Nanobody design against a tyrosine-specific protein phosphatase domain-containing protein from Gallionellaceae

Target: MPLKNVMFTGREQAESRHGWPDWAIISITEPDYYPANLQPGWHSVLRLEFDDIVETRDPYVLFTHQQARVIIEFVRECHIRSCEGILVHCKAGVSRSAAVAKWISEKHHLAFPAGYDLYNRHVYAVLRDEYMLG

Starting nanobody (both chains numbered sequentially): QVQLVESGGGLVQAGGSLRLSCAASGRLFSILWVGWFRQAPGKEREFVAVVLWLTGSTDYAHSVKGRFTISRDNAKNTVYLQMNSLKPEDTAVYYCAVLGTDSSGKQNGYWGQGTQVTVSS

A model of the two together, with the target as the first chain:
Amino acid sequence: MPLKNVMFTGREQAESRHGWPDWAIISITEPDYYPANLQPGWHSVLRLEFDDIVETRDPYVLFTHQQARVIIEFVRECHIRSCEGILVHCKAGVSRSAAVAKWISEKHHLAFPAGYDLYNRHVYAVLRDEYMLG
Amino acid sequence: QVQLVESGGGLVQAGGSLRLSCAASGRLFSILWVGWFRQAPGKEREFVAVVLWLTGSTDYAHSVKGRFTISRDNAKNTVYLQMNSLKPEDTAVYYCAVLGTDSSGKQNGYWGQGTQVTVSS
């Protein structure tokens, strides 16, 4: 059964919700911060740590090609195991999570907010480049 | 369909203040966030401030922290950006944006048309 949905949200909304049994969650947090306190019930959970930047800027952590490969494999596994949807969260639900959700929506032909251009350009570009290499 | 209307822009001297308003009409089933973004000539659009709708938590770009305050009035369906200690580098078109879901559960985003803020030295 193919993926039917992708959504992105902020940390507080992700933490406030019980897990959706047929939905996976990708949790994006800052490297020097506590992991998101996710409730149980999610089909599967991927946790990543990187900052909302688009180029190297110390001391912040830029999204890497290795992290992109991890996301790509996680999404592939979700599809194989018949996940209905994927929820992606970051801090505010504006930039990092939107980039990942945008990429997923394109690969699986899912709805994404029309005209939404606030996504992290670096995260999106790295995902696109890594997928094209695989 | 949601419409956002910004107001409160204008010309102000450095050190001055302005308050922007973003009035929403139309229907969203639920709101994730409402925020302010700006675009100066020759630059990319940048994040300014956001309010997360569930808790009312706020976040700000580093360049405006301590000078700008985002707030909301749920009764009037309006979000405000109070801009104090304005600098010439704050000159930009300011956009209000909202992200939320429609009644079918799909996420939708909407932008206002923008309001010009010009800060003279």

All structures and outcomes here were computed, so the comparisons reflect predicted interfaces and not measured affinities.

Round 1. Leu99Tyr, in the nanobody's CDR3, was predicted to bind far worse than the starting design, our first incumbent. The leucine had nestled against target Phe8 and Tyr116, whereas the variant had no reliable pose. A larger, rigid ring may have fitted poorly between those aromatic residues.

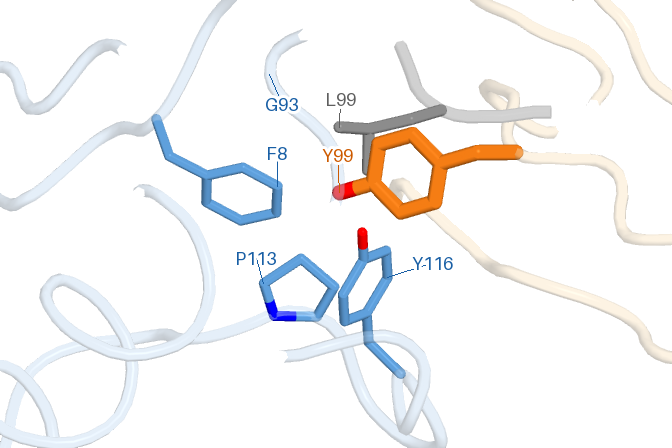
Leu99Tyr near target Phe8 and Tyr116, with the old side chain gray, the new one orange and target residues blue. In every panel, a dashed line is a polar contact in that particular model; the text counts only contacts that most of the models share.

Round 2. Ile31Ser/Trp33Ile, in CDR1, scored far below the incumbent. Ile31 had only grazed target Gln13, but Trp33 had hydrogen-bonded to the backbone of Gly93 and lain against Val94, Tyr116 and Leu118. No convincing complex emerged. Isoleucine lacks the indole's breadth and its NH donor, making Trp33Ile the likelier cause, though neither change was tested alone.

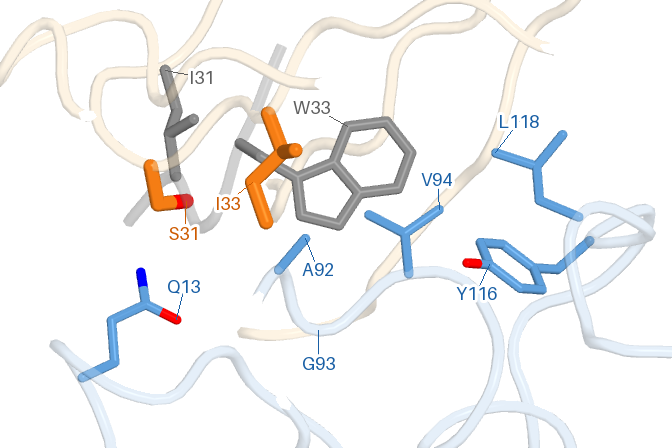
Ile31Ser/Trp33Ile with target Gln13, Gly93, Val94, Tyr116 and Leu118.

Round 3. Leu52Phe/Leu99Ala was predicted to weaken binding greatly. Leu52, in CDR2, had rested on target Ala92, and Leu99 on Phe8 and Tyr116. The variant could not be placed with confidence. Added bulk at 52 or a cavity at 99 could each have been responsible.

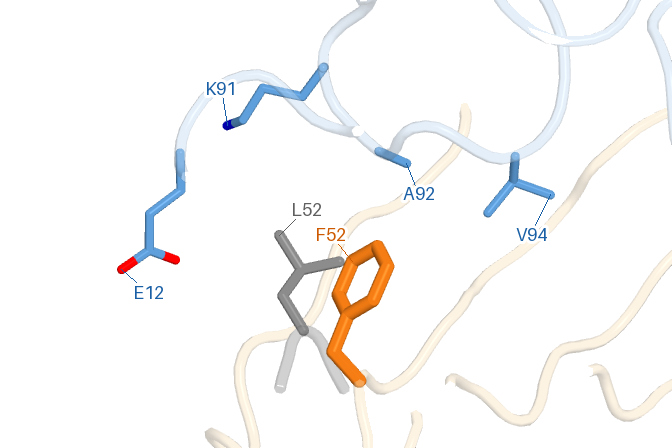
Leu52Phe with target Glu12, Lys91, Ala92 and Val94.

Round 4. Thr101Gln/Asn108Gly, in CDR3, ranked far lower than the incumbent. The original residues had merely brushed target Met7 and Pro113, respectively, yet the variant's pose was uncertain. Such light contacts did not explain the loss; perhaps the loop's shape had been disturbed.

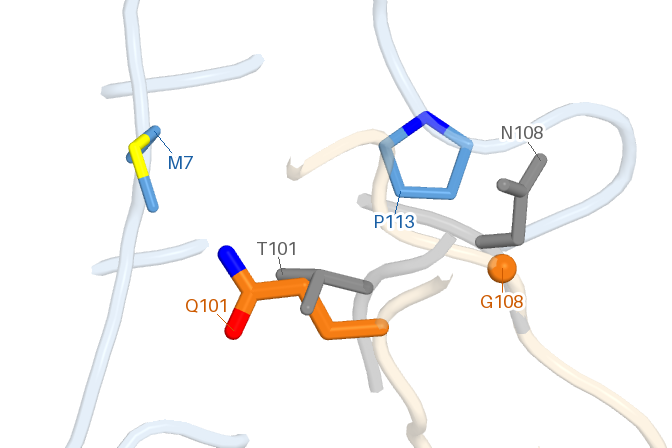
Thr101Gln/Asn108Gly with target Met7 and Pro113.

Round 5. Asn108Met alone was predicted to impair binding. Like the asparagine, the methionine only skimmed target Pro113, so the more hydrophobic side chain gained no packing. The contacts gave no clear reason for the decline.

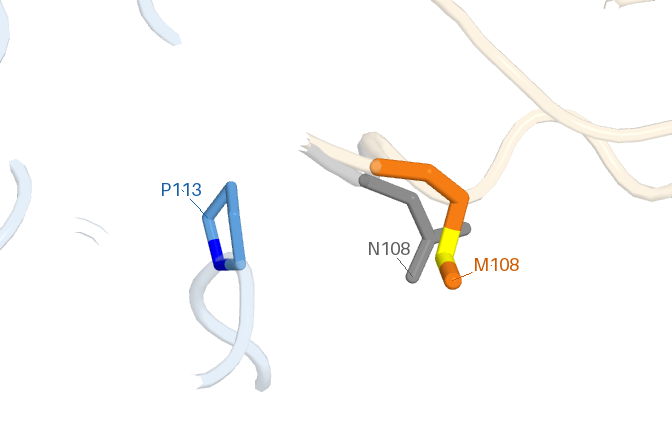
Asn108Met beside target Pro113.

Round 6. With Gln107Arg, in CDR3, the design scored far below the incumbent. The glutamine had fitted against target Met7, Phe8 and Pro113 and hydrogen-bonded to the Phe8 backbone. The variant had no dependable pose, suggesting that a longer, charged side chain could not reproduce that fit along the target's strand.

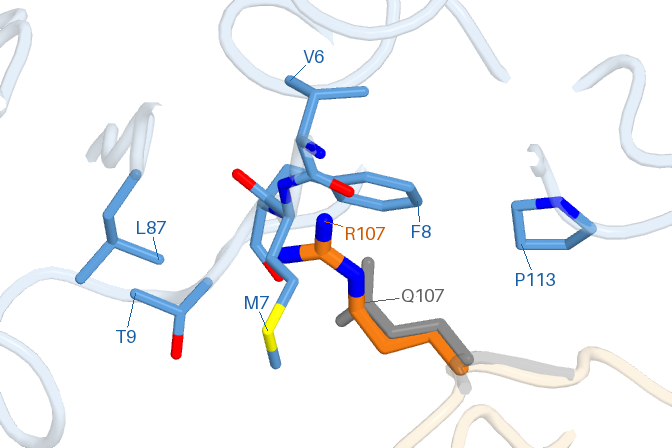
Gln107Arg near target Met7, Phe8 and Pro113, with the variant overlaid on the incumbent's pose.

Round 7. Leu52Asp/Trp53Gly, in CDR2, was predicted to bind better and became the incumbent. Position 52 exchanged its contact with target Ala92 for one with Gln13, although the aspartate sat near the like-charged Glu12. Trp53 had made no consistent contact, while the glycine lightly met Gln13. Nanobody Leu32 stopped packing there, but its backbone hydrogen-bonded to Gln13. Shedding bulk may have let the loops settle against this polar helix, but neither change could be credited separately.

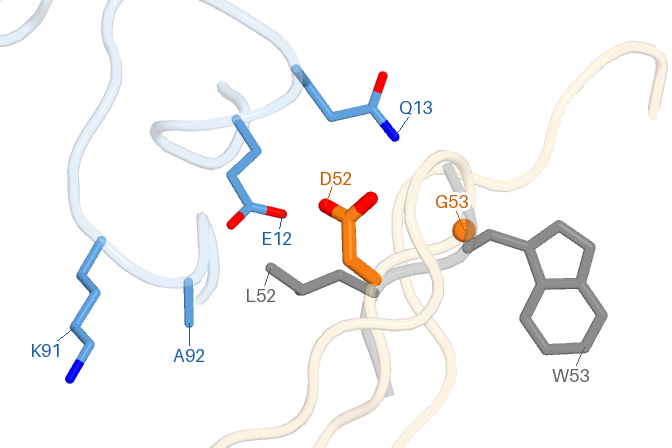
Leu52Asp/Trp53Gly with target Glu12, Gln13, Lys91 and Ala92.

Round 8. Leu32Phe, in CDR1, was predicted to bind far worse than the new incumbent. Leu32 had engaged target Gln13 through its backbone, which phenylalanine could in principle also do. The variant nevertheless lacked a trustworthy pose, so the ring may have displaced the loop.

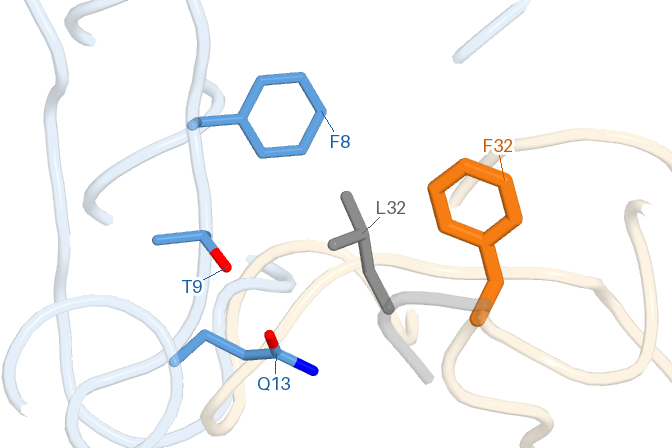
Leu32Phe near target Phe8, Thr9 and Gln13, with the variant overlaid on the incumbent's pose.

Round 9. Thr55Asn/Leu99Ile ranked far lower. Thr55, in CDR2, had both packed against and hydrogen-bonded to target Glu12, while Leu99 had met Phe8 and Tyr116. The modelling did not settle on a complex. Both changes looked conservative, but asparagine moves the hydrogen-bond donor and isoleucine branches closer to the backbone, and either might have spoiled a close fit.

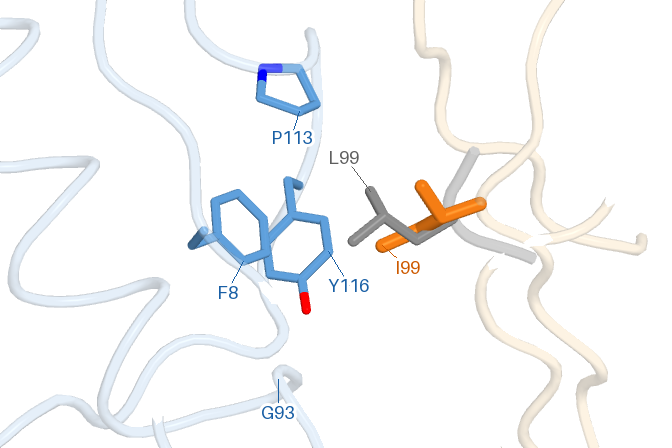
Leu99Ile near target Phe8 and Tyr116, with the variant overlaid on the incumbent's pose.

Round 10. Leu54Ser, in CDR2, was predicted to weaken binding. The leucine had leaned on target Gln13, which the short serine hardly reached. Even a polar residue such as glutamine has methylene groups to bury, and losing that cover probably accounted for the drop.

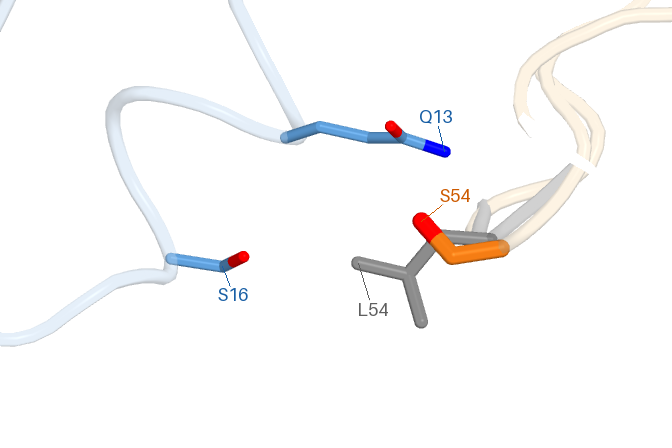
Leu54Ser with target Gln13 and Ser16.

Round 11. Ser57Ala/Lys106Arg scored far below the incumbent. Ser57, in CDR2, had hydrogen-bonded to target Glu12, and Lys106, in CDR3, had grazed target Ala111; neither replacement held a contact. The nanobody shifted, losing the salt bridges from its Arg45 to target Asp117 and from its Asp59 to Lys91, along with its Trp111 contact on Gly115. Removing the hydroxyl without adding any packing was a plausible cause, though the arginine may have contributed.

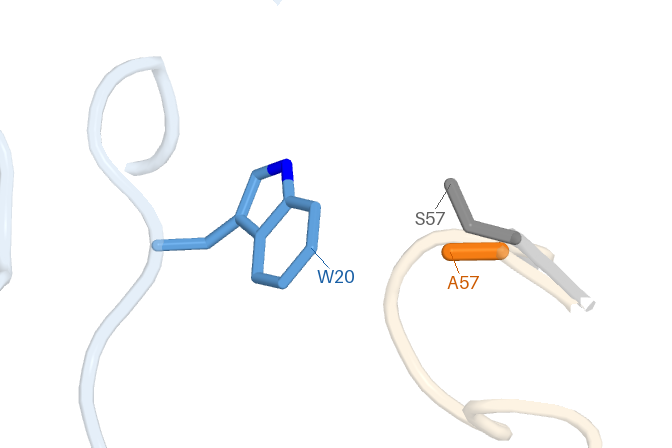
Ser57Ala and target Trp20, with the incumbent overlaid on the variant's pose.

Round 12. Ile31Val/Leu99Tyr was predicted to impair binding severely. Position 31 still only brushed target Gln13. The tyrosine kept the leucine's contacts with Phe8 and Tyr116 and added Pro113, and nanobody His62 reached target Tyr60. However, the nanobody's framework Trp111 came away from Gly115 and Tyr116. Together with round 1, this suggested that tyrosine at 99 disturbed the surrounding fit despite touching more of the target.

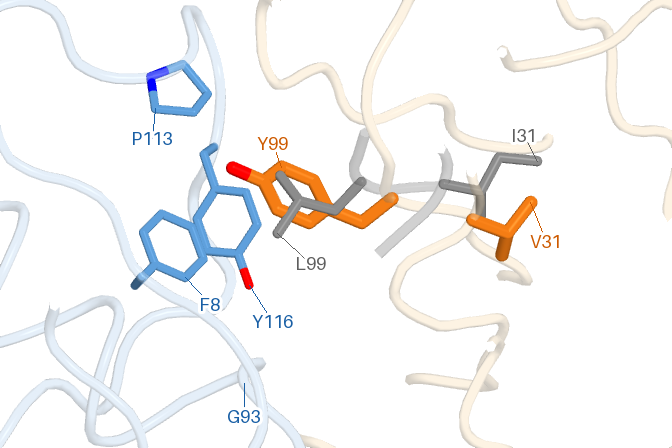
Ile31Val/Leu99Tyr with target Phe8, Gly93, Pro113 and Tyr116.

Round 13. Gly109Phe, in CDR3, was predicted to strengthen binding and was carried forward into the next incumbent. The glycine had scarcely reached target Pro113, whereas the phenyl ring spread over Gly115, Tyr116 and Leu118. Nanobody Trp111 gave up its contacts with Gly115 and Tyr116. The ring apparently covered this largely nonpolar loop surface better than the tryptophan had.

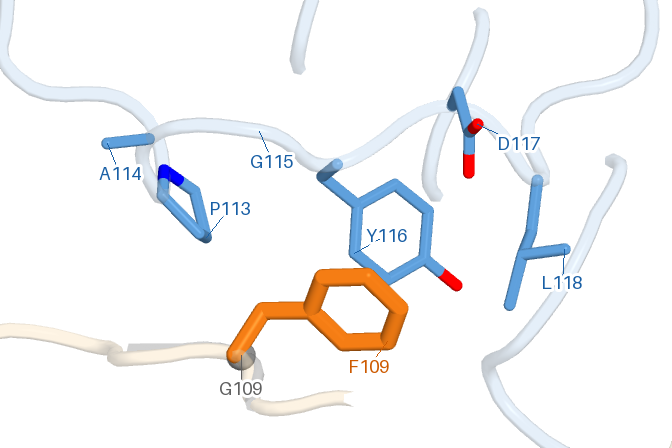
Gly109Phe against the target loop from Pro113 to Leu118.

Round 14. Ser57Trp/Gly105Ser ranked about level with the incumbent and was not kept. The tryptophan replaced the serine's hydrogen bond to target Glu12 with packing on Glu12, Lys91 and Ala92, while position 105, in CDR3, still just skimmed Met7. Nanobody Asp52 no longer sat near Glu12, but Thr55 lost its hydrogen bond to that residue and Asp59 its packing on Lys91. Gains and losses seemed to cancel.

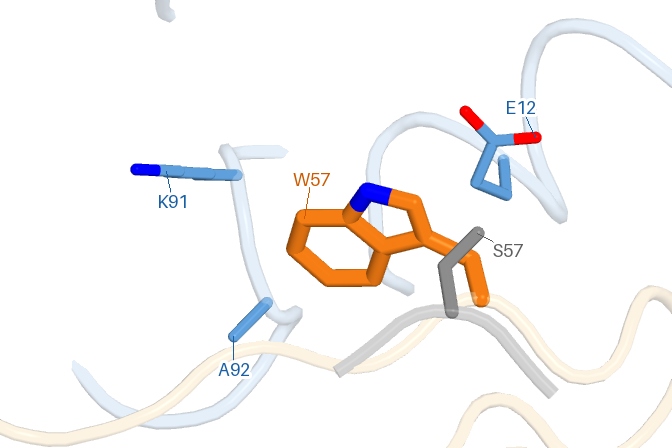
Ser57Trp with target Glu12, Lys91 and Ala92.

Round 15. Lys106Tyr scored about the same as the incumbent, which stayed. The lysine had no persistent contact in this design, and the tyrosine reached target Ala111. Meanwhile, nanobody Thr55 and Asp59 stopped packing against Glu12 and Lys91, respectively, which may have offset a small gain at the edge of the site.

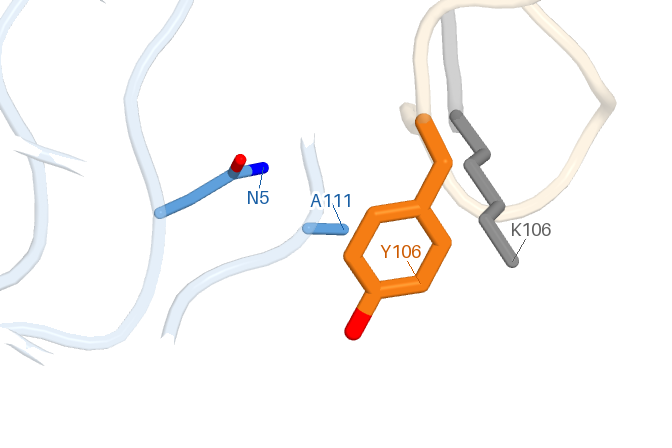
Lys106Tyr with target Asn5 and Ala111.

Round 16. Asp52Phe/Leu54Ile was predicted to bind far worse. The phenylalanine removed the like-charge pairing with target Glu12 and rested on Ala92, while the isoleucine kept the contact with Gln13. Nanobody Leu32 regained its packing on Gln13, and Asp59 lost its packing on Lys91. These contacts did not explain so large a fall. Phenylalanine at 52 had also fared badly in round 3, but again alongside another change.

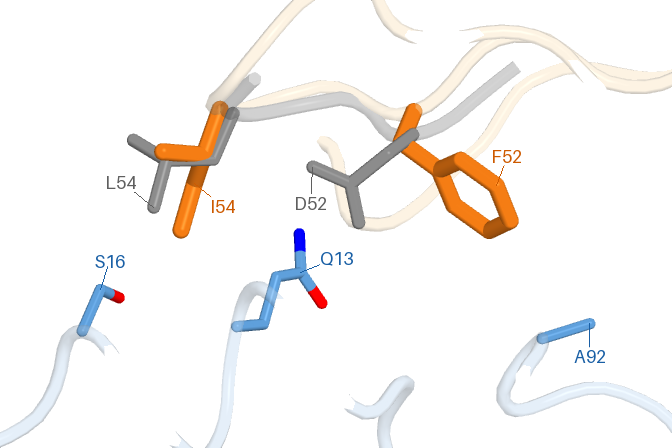
Asp52Phe/Leu54Ile with target Gln13, Ser16 and Ala92.

Round 17. Gln107Asp/Phe109Met ranked far lower than the incumbent. The shorter aspartate retained only target Pro113, losing Met7, Phe8 and the backbone hydrogen bond. The methionine held Tyr116 and Leu118 but not Gly115. Elsewhere, nanobody Leu32 and Thr55 lost their hydrogen bonds to Gln13 and Glu12, and Lys65 approached the like-charged target Lys91. New packing by Ser57 and Asp59, and relief of the Asp52 charge pairing, apparently could not compensate for a looser CDR3.

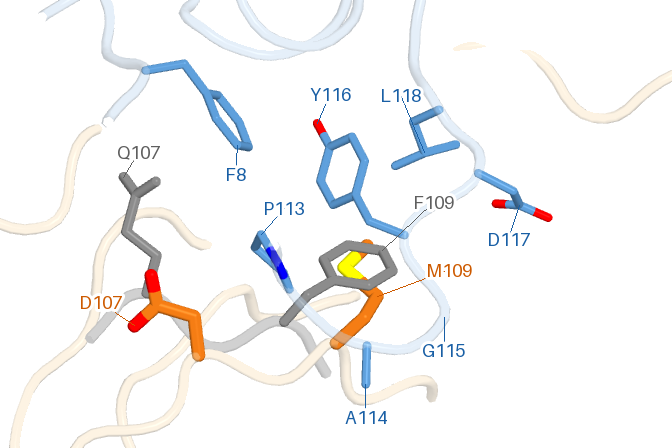
Gln107Asp/Phe109Met with target Phe8 and the loop from Pro113 to Leu118.

Round 18. Leu32Pro/Leu54Tyr was predicted to weaken binding sharply. The proline kept the backbone hydrogen bond to target Gln13, the tyrosine lay against Gln13 as the leucine had, and nanobody Trp33 gained packing on Gly93. The contacts thus left the result unexplained, though proline's constrained backbone or tyrosine's bulk might have strained the loops.

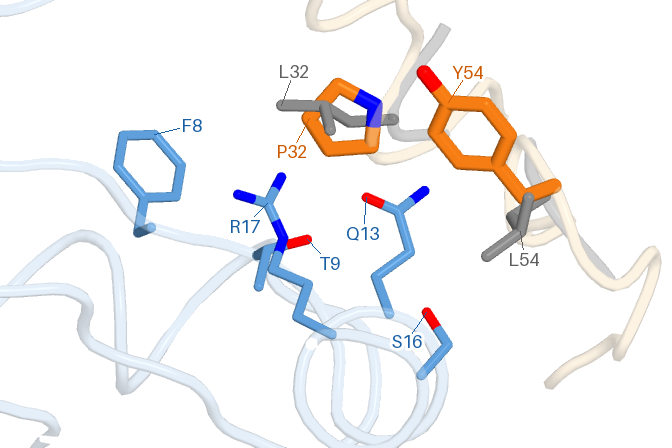
Leu32Pro/Leu54Tyr with target Phe8, Thr9, Gln13, Ser16 and Arg17.

The best design was the incumbent from round 13, carrying Leu52Asp/Trp53Gly/Gly109Phe. It had a confidently modelled interface and was predicted to bind far better than the starting nanobody.

Final nanobody: QVQLVESGGGLVQAGGSLRLSCAASGRLFSILWVGWFRQAPGKEREFVAVVDGLTGSTDYAHSVKGRFTISRDNAKNTVYLQMNSLKPEDTAVYYCAVLGTDSSGKQNFYWGQGTQVTVSS

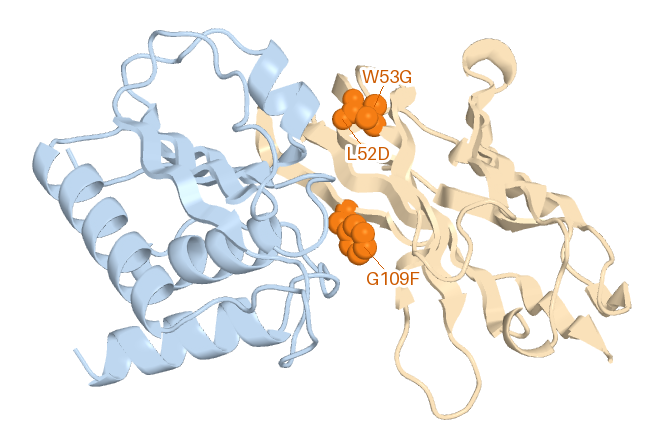
The final complex, with the target pale blue, the nanobody pale orange and side chains that differ from the start as orange spheres.

For this target, the predictions favored well-fitted hydrophobic cover of Phe8, Val94, Tyr116 and Leu118. The nanobody supplied it with Trp33, which also hydrogen-bonded to the Gly93 backbone, and with Phe37, Leu99, Phe109 and Trp111. An aromatic ring at 109 was the only change that improved the prediction on its own. Leucine was preferred at 99, and neutral glutamine at 107, where it bonded to the target's Phe8 backbone.

Around target Glu12 and Gln13, the predictions favored the Asp52/Gly53 pair, leucines at 32 and 54, and hydroxyls at 55 and 57, although a variant with tryptophan at 57 held level. Nanobody Arg45 and Asp59 supplied opposite charges to target Asp117 and Lys91.

The predictions argued against tyrosine at 99, phenylalanine at 32, serine at 54, arginine at 107 and methionine at 108. Paired changes also cast doubt on phenylalanine at 52 and on smaller side chains at 33 and 107. Added contacts alone did not ensure a higher rank; bulk was favored at 109, where a glycine had apparently left room for it.